The target is a DUF721 domain-containing protein from Candidatus Magasanikbacteria.

Target sequence: MNSMLDILNSRQNQSALVRGVTAAMIVTAANEILLKRFGKEILEHASAAYVRNETLCIACLSSIAAQEIKLIEQNFLDELNREIPRANLKKIRYLS

Starting binder sequence: MNLTEEEKRAERKALQKSNKEVAKELVKKYPGEARKIAQAYLDSLEIIRKLGDDEEALEYLEDQQDFLKELIKFLKEEEKNQ

This is the structural model for those sequences.
């Protein structure tokens, strides 16, 4: 499954490309976890947007959505890091 | 002695390939993942536009822009050849 990423990651000058592909995978997985844990309606108020500096950035259009995700933040990160061990995410930044 | 230096040289040459070559190979070998990557970038762009001028978000877009353009180009070419 990840053979393309493994090949790219082993190469010296493609770290930015591997980072970008990994970030896209993380964002996709994060939005799937949002759907799974909170139901489809959460996606009208919150969406994972990007990954930078081991931080997942979630755009929140309501403070209630941000608070709900914050309550389970560590479990959310743990699930992401299990699915994508390469992510090594440390925290979530809530954007509004 | 061992092929480490020649392997490193070959890898460096492959890494000097443009985003064009990598995008082409990804679309050819992993078209489903290529579409997911392109869609994730497009979704992020729309979200970031709604958030305005967040500097970290804009840097993310700039870092991915060239590769995404090549990826979309080859995905469109696959549709034409069908």
């Amino acid at each position: 499954m990840n053979s393309m990423l493994d090949i790219l990651n082993s190469r010296q000058n493609q770290s930015a490309l591997v980072r970008g592909v990994t970030a896209a995978m993380i964002v996709t997985a994060a939005n799937e976890i949002l759907l799974k844990r909170f139901g489809k309606e959460i996606l009208e108020h919150a969406s994972a947007a990007y990954v930078r500096n081991e931080t997942l950035c979630i755009a929140c259009l309501s403070s209630i959505a941000a608070q709900e995700i914050k309550l389970i933040e560590q479990n959310f990160l743990d699930e992401l890091n299990r699915e994508i061990p390469r992510a090594n995410l440390k925290k979530i930044r809530y954007l509004s | 002695m061992n092929l480490t230096e020649e392997e490193k040289r070959a890898e460096r040459k492959a890494l000097q390939k443009s985003n064009k070559e990598v995008a082409k190979e990804l679309v050819k070998k992993y078209p489903g993942e290529a579409r997911k990557i392109a869609q994730a970038y497009l979704d992020s762009l729309e979200i970031i536009r709604k958030l305005g001028d967040d500097e970290e978000a804009l840097e993310y877009l700039e870092d991915q822009q060239d590769f995404l353009k090549e990826l979309i180009k080859f995905l469109k070419e696959e549709e034409k050849n069908q």

All structures and binding changes described here were predicted by computation, not observed in experiments.

## Variant 1: Ser44→Glu, Ala57→Ser

Mutating the binder with Ser44→Glu in helix 2 and Ala57→Ser in helix 3 was predicted to weaken binding. Neither this variant nor the starting binder could be placed reliably on the target, so no contact explained the loss. The starting sequence remained the working design.

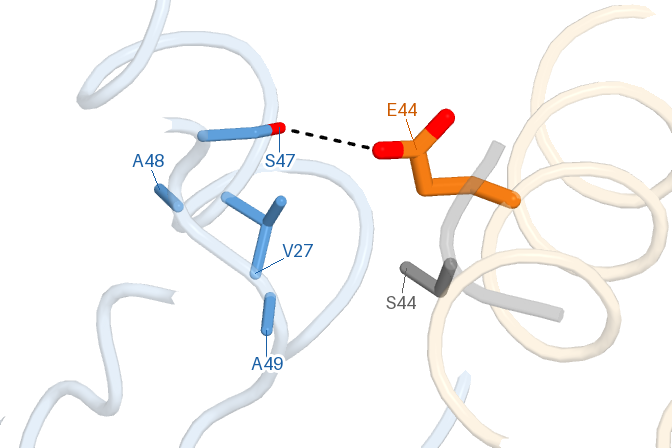
Ser44→Glu near target Val27, Ser47, Ala48 and Ala49, with the old side chain in gray, the new one in orange and target residues in blue. Each close-up shows one of several predicted models, with close polar atoms joined by dashes; the text follows the consensus of the predictions, so the two can differ.

## Variant 2: Glu56→Leu, Glu59→Ala

Predicted binding weakened with Glu56→Leu and Glu59→Ala. The pair removed negative charge from helix 3, but with the binder's placement still uncertain, the effect could not be traced to an interaction. Both glutamates stayed.

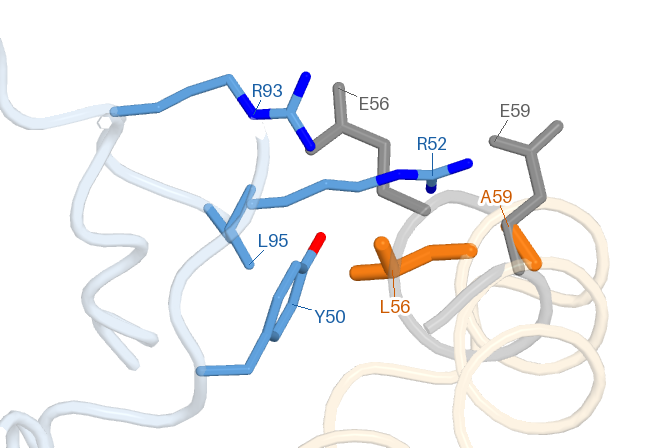
Glu56→Leu and Glu59→Ala with target Tyr50, Arg52, Arg93 and Leu95.

## Variant 3: Arg12→Phe, Glu33→Lys, Ala40→Tyr, Glu59→Thr

Together, Arg12→Phe in helix 1, Glu33→Lys and Ala40→Tyr in helix 2, and Glu59→Thr in helix 3 were predicted to weaken binding. They added aromatic bulk and rearranged surface charge without producing a dependable model of the complex. None could be blamed individually, and all were dropped.

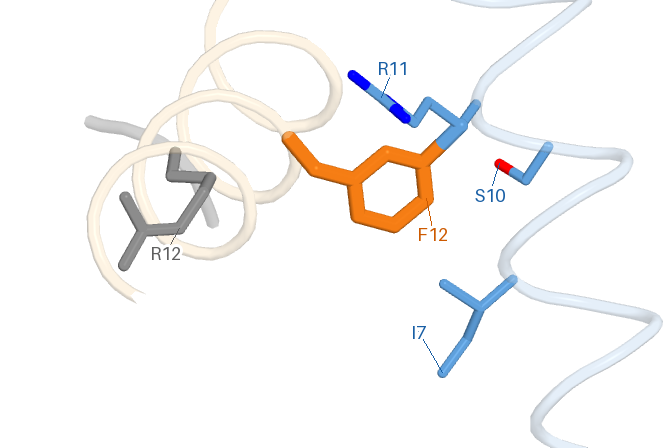
Arg12→Phe with target Ile7, Ser10 and Arg11.

## Variant 4: Tyr30→His

Tyr30→His, in the loop after helix 1, left predicted binding essentially unchanged. The smaller, more polar ring did not settle how the binder sat on the target, and the working design kept tyrosine.

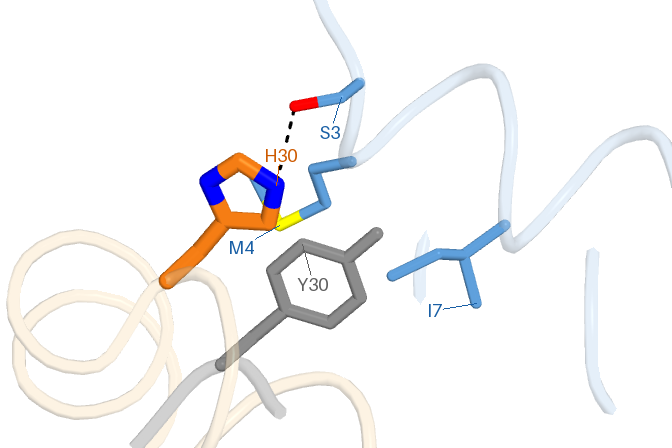
Tyr30→His beside target Ser3, Met4 and Ile7.

## Variant 5: Asp54→Glu

Asp54→Glu, in the loop before helix 3, was predicted to weaken binding and was discarded. It preserved the charge and added only a methylene group. Aspartate often suits tight turns and helix starts, so the cost may have been local to the binder, but there were no trustworthy contacts to check.

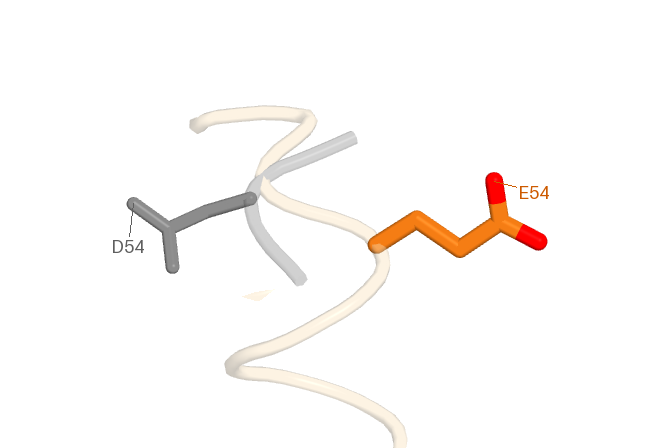
Asp54→Glu, with no target residue close enough to draw.

## Variant 6: Leu15→Ile

Exchanging isomers in helix 1 with Leu15→Ile made little difference to predicted binding. The isoleucine had no consistent contact with the target, and the mutation was not kept.

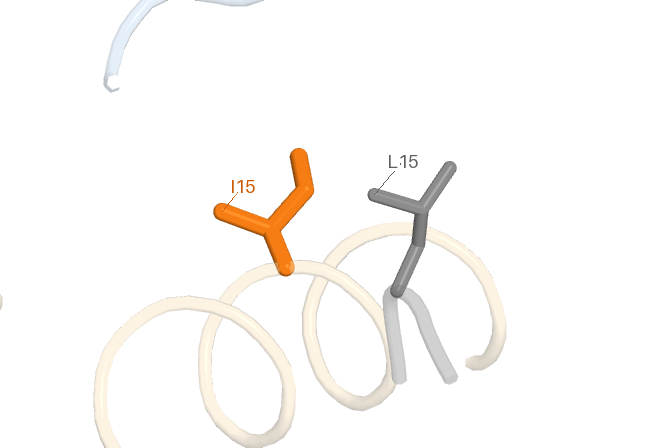
Leu15→Ile, with no target residue in range.

## Variant 7: Val22→Thr

Val22→Thr in helix 1 was predicted to strengthen binding. The starting binder had lacked a well-defined pose, but now Thr22 hydrogen-bonded to target Arg11 and packed against that residue and Leu17. Threonine has valine's shape with a hydroxyl in place of a methyl, which plausibly suited a spot between a charged side chain and a hydrophobic one. This became the working design.

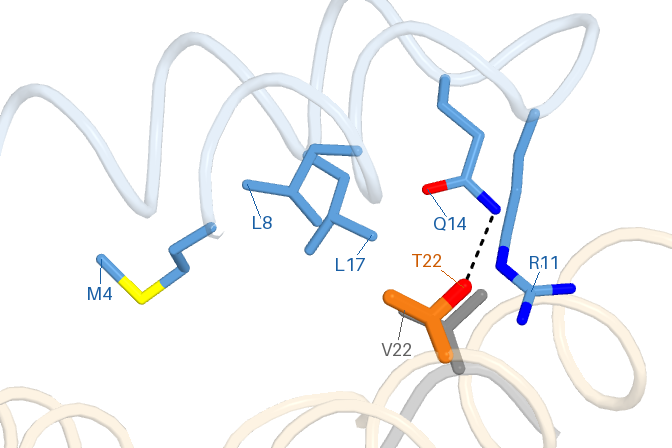
Val22→Thr among target Met4, Leu8, Arg11, Gln14 and Leu17.

## Variant 8: Glu33→Ala

Shortening a helix 2 side chain with Glu33→Ala weakened predicted binding. Glu33 had packed against target Met4, and with alanine the whole pose became uncertain. A charged residue can offer packing surface through its carbon stem, which alanine probably could not replace. Glu33 stayed.

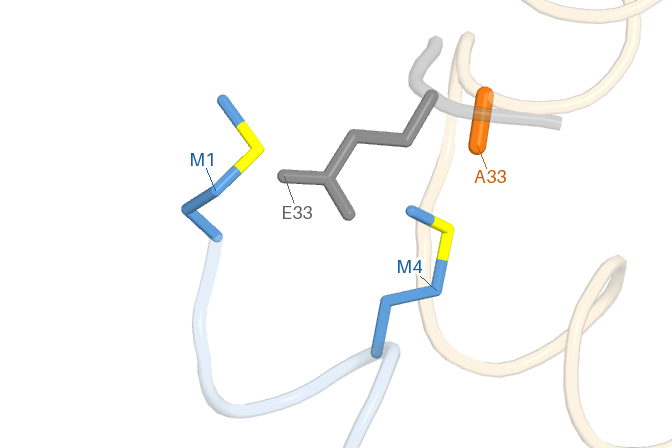
Glu33→Ala near target Met1 and Met4.

## Variant 9: Thr22→Val, Ala40→Thr, Tyr41→Lys, Asp54→Glu

Combining Thr22→Val, Ala40→Thr, Tyr41→Lys and Asp54→Glu was predicted to weaken binding, and the set was rejected. In the working design, Ala40 and Tyr41 of helix 2 packed on target Ala24, Tyr41 hydrogen-bonded to the backbone of target Gly20, and Asp54 formed a salt bridge with target Arg93. The variant had no reliable pose. Because it also undid the helpful Thr22 and repeated the unfavorable Glu54, it said little about positions 40 and 41.

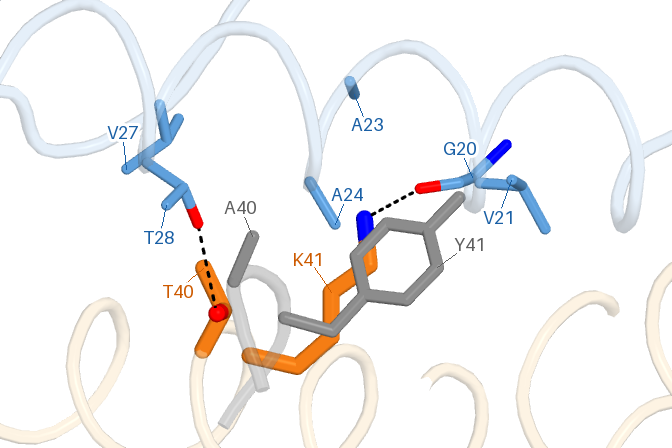
Tyr41→Lys and Ala40→Thr facing target Gly20, Ala23, Ala24 and Val27.

## Variant 10: Ser44→His, Glu56→Lys

Ser44→His with Glu56→Lys also weakened predicted binding. Ser44 had hydrogen-bonded to the backbone of target Ala49, while Glu56 had packed on target Tyr50 and Arg52 and paired with Arg93. Lysine near those arginines would be expected to repel them, although the bulkier histidine may have contributed. The pose became uncertain, and neither mutation was retained.

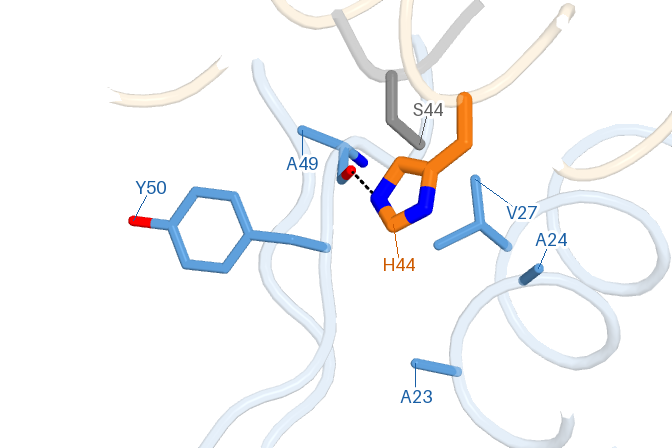
Ser44→His with target Ala23, Ala24, Val27, Ala49 and Tyr50.

## Variant 11: Leu15→Gln, Glu62→Asp

Leu15→Gln in helix 1 and Glu62→Asp in helix 3 were predicted to strengthen binding, and both entered the working design. Leu15 had only grazed target Asn13, and neither new residue held a lasting contact, so local interactions did not explain the gain.

Instead, the binder shifted. Its Tyr41 gave up the hydrogen bond to target Gly20 and gained packing on Ala23, Val27 and Tyr50. Binder Ser18 lost a hydrogen bond to target Gln14, and binder Ala40 left target Ala24. Better seating of the Tyr41 ring may have outweighed these losses.

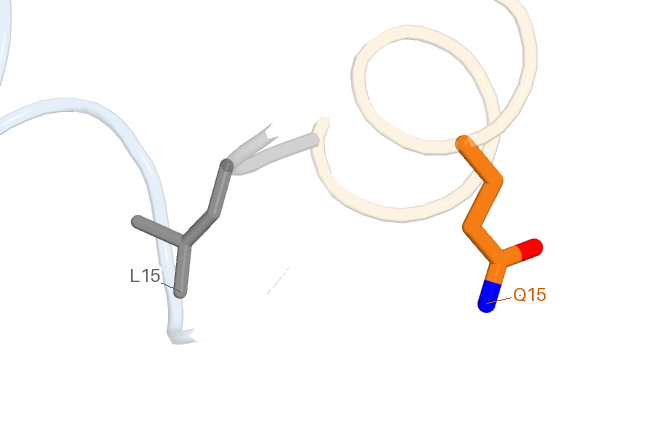
Leu15→Gln, with no target residue near enough to show.

## Variant 12: Tyr30→His, Ser44→Gln, Tyr60→Phe

Predicted binding strengthened again with Tyr30→His, Ser44→Gln and Tyr60→Phe, and all three were carried forward. Where Ser44 had bonded only to the backbone of target Ala49, the longer Gln44 also reached Ser47 and the Ala48 backbone. Its amide can both donate and accept hydrogen bonds, a good match for a strand's exposed polar groups.

In helix 3, Phe60 lost tyrosine's hydrogen bond to the backbone of target Val51 but packed on Tyr50 as well as Arg52. His30 kept the packing on target Ser3 and Met4 while losing Ile7. Elsewhere, binder Ala34 and Leu71 gained contact with target Val21 and Gly20, respectively, and binder Ile48 left target Leu95. Gln44 was a plausible contributor, but its effect was not isolated.

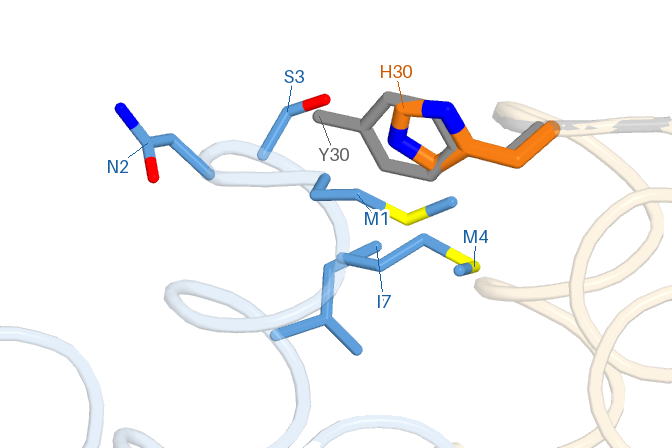
Tyr30→His beside target Asn2, Ser3, Met4 and Ile7.

## Variant 13: Ser18→Gln, Thr22→Ile, His30→Tyr

Ser18→Gln and Thr22→Ile in helix 1, together with His30→Tyr, left predicted binding about level. Ile22 traded the hydrogen bond to target Arg11 for added packing on Leu17 and Val18. Tyr30 regained target Ile7 and bonded to the Ser3 backbone, while Gln18 lost serine's faint contact with target Arg11. Gains and losses may have canceled, suggesting that the Thr22 hydrogen bond was replaceable in this setting. The working design stood.

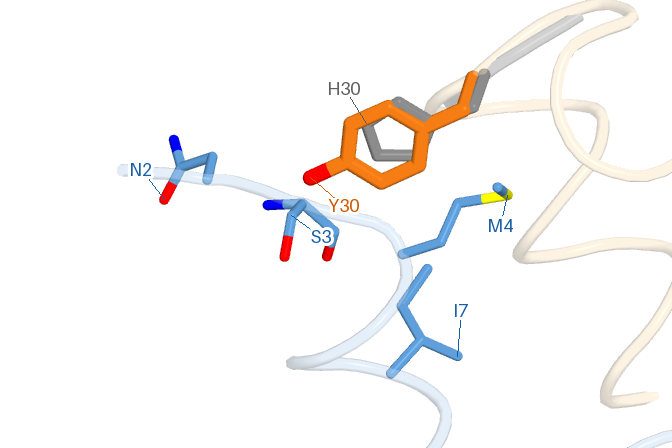
His30→Tyr beside target Asn2, Ser3, Met4 and Ile7.

## Variant 14: Gln15→Glu, Ile37→Leu, Leu45→Tyr

Gln15→Glu, with Ile37→Leu and Leu45→Tyr in helix 2, was predicted to weaken binding sharply, and the set was discarded. Ile37 had rested on target Ala24 and Met25, whereas leucine met Met4 and Val21. Tyr45 lost leucine's packing on target Tyr50, and position 15 still made no stable contact.

The pose moved, breaking the hydrogen bond from binder Asn19 to target Ser15 and the packing of binder His30 and Ala34 on target Met4 and Val21. New contacts, including a salt bridge from binder Glu21 to target Arg11, did not compensate. Side-chain shape along helix 2 probably mattered, beyond hydrophobicity alone.

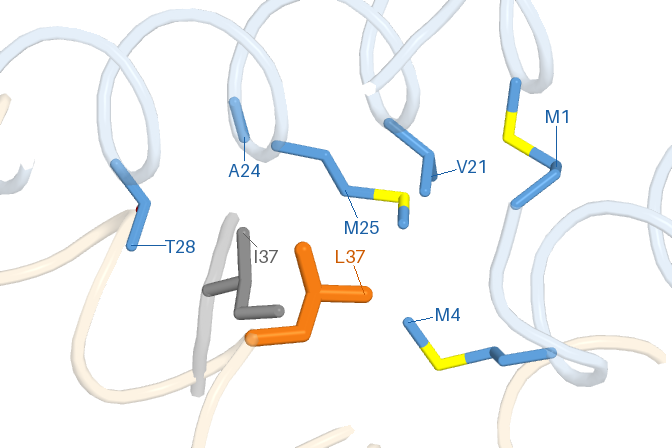
Ile37→Leu among target Met4, Val21, Ala24, Met25 and Thr28.

## Variant 15: Lys28→Glu, Glu56→Asp, Ala57→Gly, Glu59→Asp

Lys28→Glu in helix 1, plus Glu56→Asp, Ala57→Gly and Glu59→Asp in helix 3, was predicted to strengthen binding and gave the new working design. Glu56 had made a backbone hydrogen bond with target Arg52, and the shorter Asp56 formed a salt bridge with it. Gly57 lost alanine's light contact with target Tyr50 and Arg52, while positions 28 and 59 engaged nothing consistently.

Binder Gln44 also gained packing on target Ala49, and binder Asp53 lost a salt bridge to target Arg93. The Asp56 pairing offered the most direct explanation, though the mutations were only assessed together.

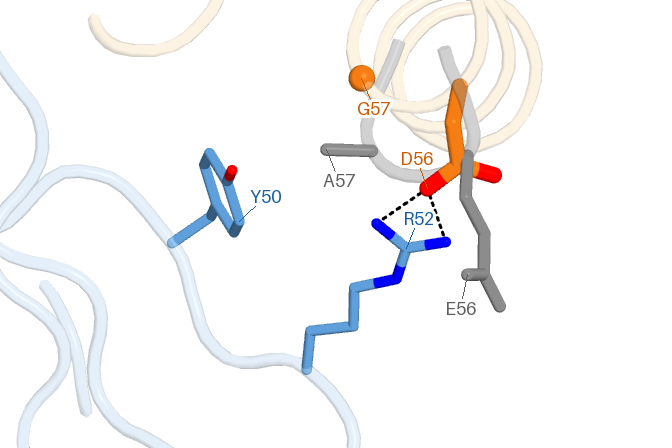
Glu56→Asp and Ala57→Gly next to target Tyr50 and Arg52.

## Variant 16: Glu25→Asp, Ile37→Val, Phe60→Gly, Leu71→Lys

A large drop in predicted binding followed Glu25→Asp, Ile37→Val, Phe60→Gly and Leu71→Lys. Glu25 in helix 1 had packed on target Ile7 and paired with Arg11. Ile37 had covered target Ala24, Met25 and Thr28, Phe60 had lain against target Tyr50 and Arg52, and Leu71 in helix 3 had met target Leu17, Gly20 and Val21. Trimming side chains and placing a charge against a hydrophobic patch probably undermined several areas at once. No reliable pose remained, and the variant was dropped.

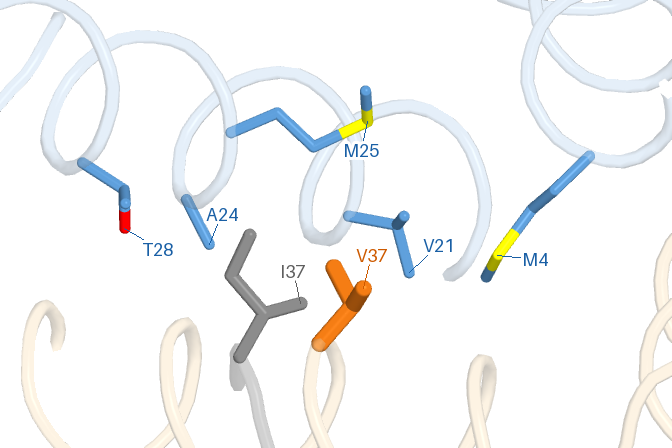
Ile37→Val among target Met4, Val21, Ala24, Met25 and Thr28.

## Variant 17: Leu45→Val, Ile48→Tyr, Phe74→Arg

Leu45→Val and Ile48→Tyr in helix 2, with Phe74→Arg in helix 3, were predicted to weaken binding greatly. Leu45 and Ile48 had packed on target Tyr50, with Ile48 also touching Ala49, and Phe74 had covered target Leu17. Valine may have been too short, tyrosine too bulky or arginine too polar, but the variant could not be placed well enough to tell. None was kept.

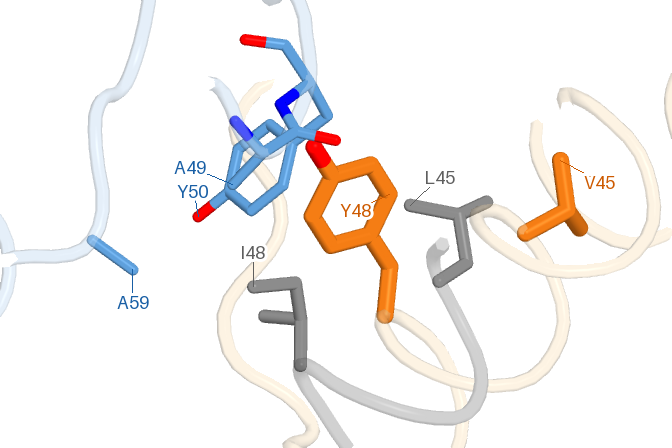
Ile48→Tyr and Leu45→Val near target Ala49, Tyr50 and Ala59.

## The final design

Variant 15 was the best overall, with a confidently modelled interface and much stronger predicted binding than the start. It carried Leu15→Gln, Val22→Thr, Lys28→Glu, Tyr30→His, Ser44→Gln, Glu56→Asp, Ala57→Gly, Glu59→Asp, Tyr60→Phe and Glu62→Asp.

Final binder sequence: MNLTEEEKRAERKAQQKSNKETAKELVEKHPGEARKIAQAYLDQLEIIRKLGDDEDGLDFLDDQQDFLKELIKFLKEEEKNQ

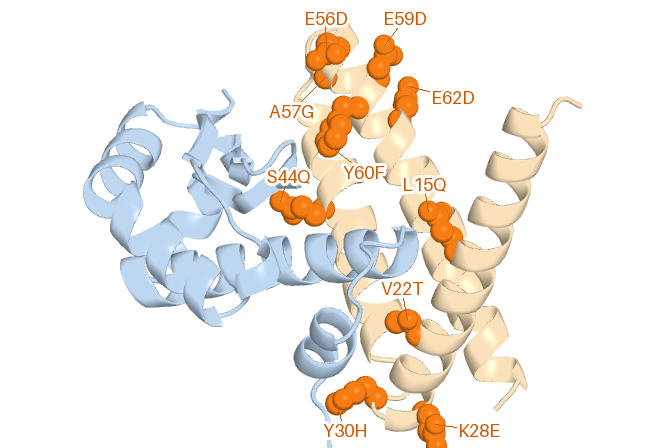
The final complex, with the target in pale blue, the binder in pale orange and side chains that differ from the start as orange spheres.

## What the predictions favored

The predictions favored hydrophobic coverage of the target's helical face from Ala16 to Thr28, supplied by binder Ala34, Ile37, Tyr41, Phe67, Leu71 and Phe74. They also favored surrounding target Tyr50 with the aromatic Tyr41 and Phe60 and the aliphatic Leu45, Ile48 and Leu61. Near the target's N-terminus, binder Leu26, Lys29, His30 and Glu33 packed on Met4 or Ile7, with either histidine or tyrosine tolerated at position 30.

The preferred polar partners were an amide at binder position 44 for the target strand at Ser47 to Ala49, an acid at 56 for target Arg52, and Asn19 for target Ser15. Target Arg11 was met by binder Glu25 and Thr22, where threonine outperformed valine.

The predictions argued against truncating binder Glu33 or lengthening Asp54. With less certainty, since these mutations came in groups, they also disfavored losing the acid at 56, reshaping positions 37, 45 and 48, removing the ring at 60, and putting positive charges at 41, 71 or 74.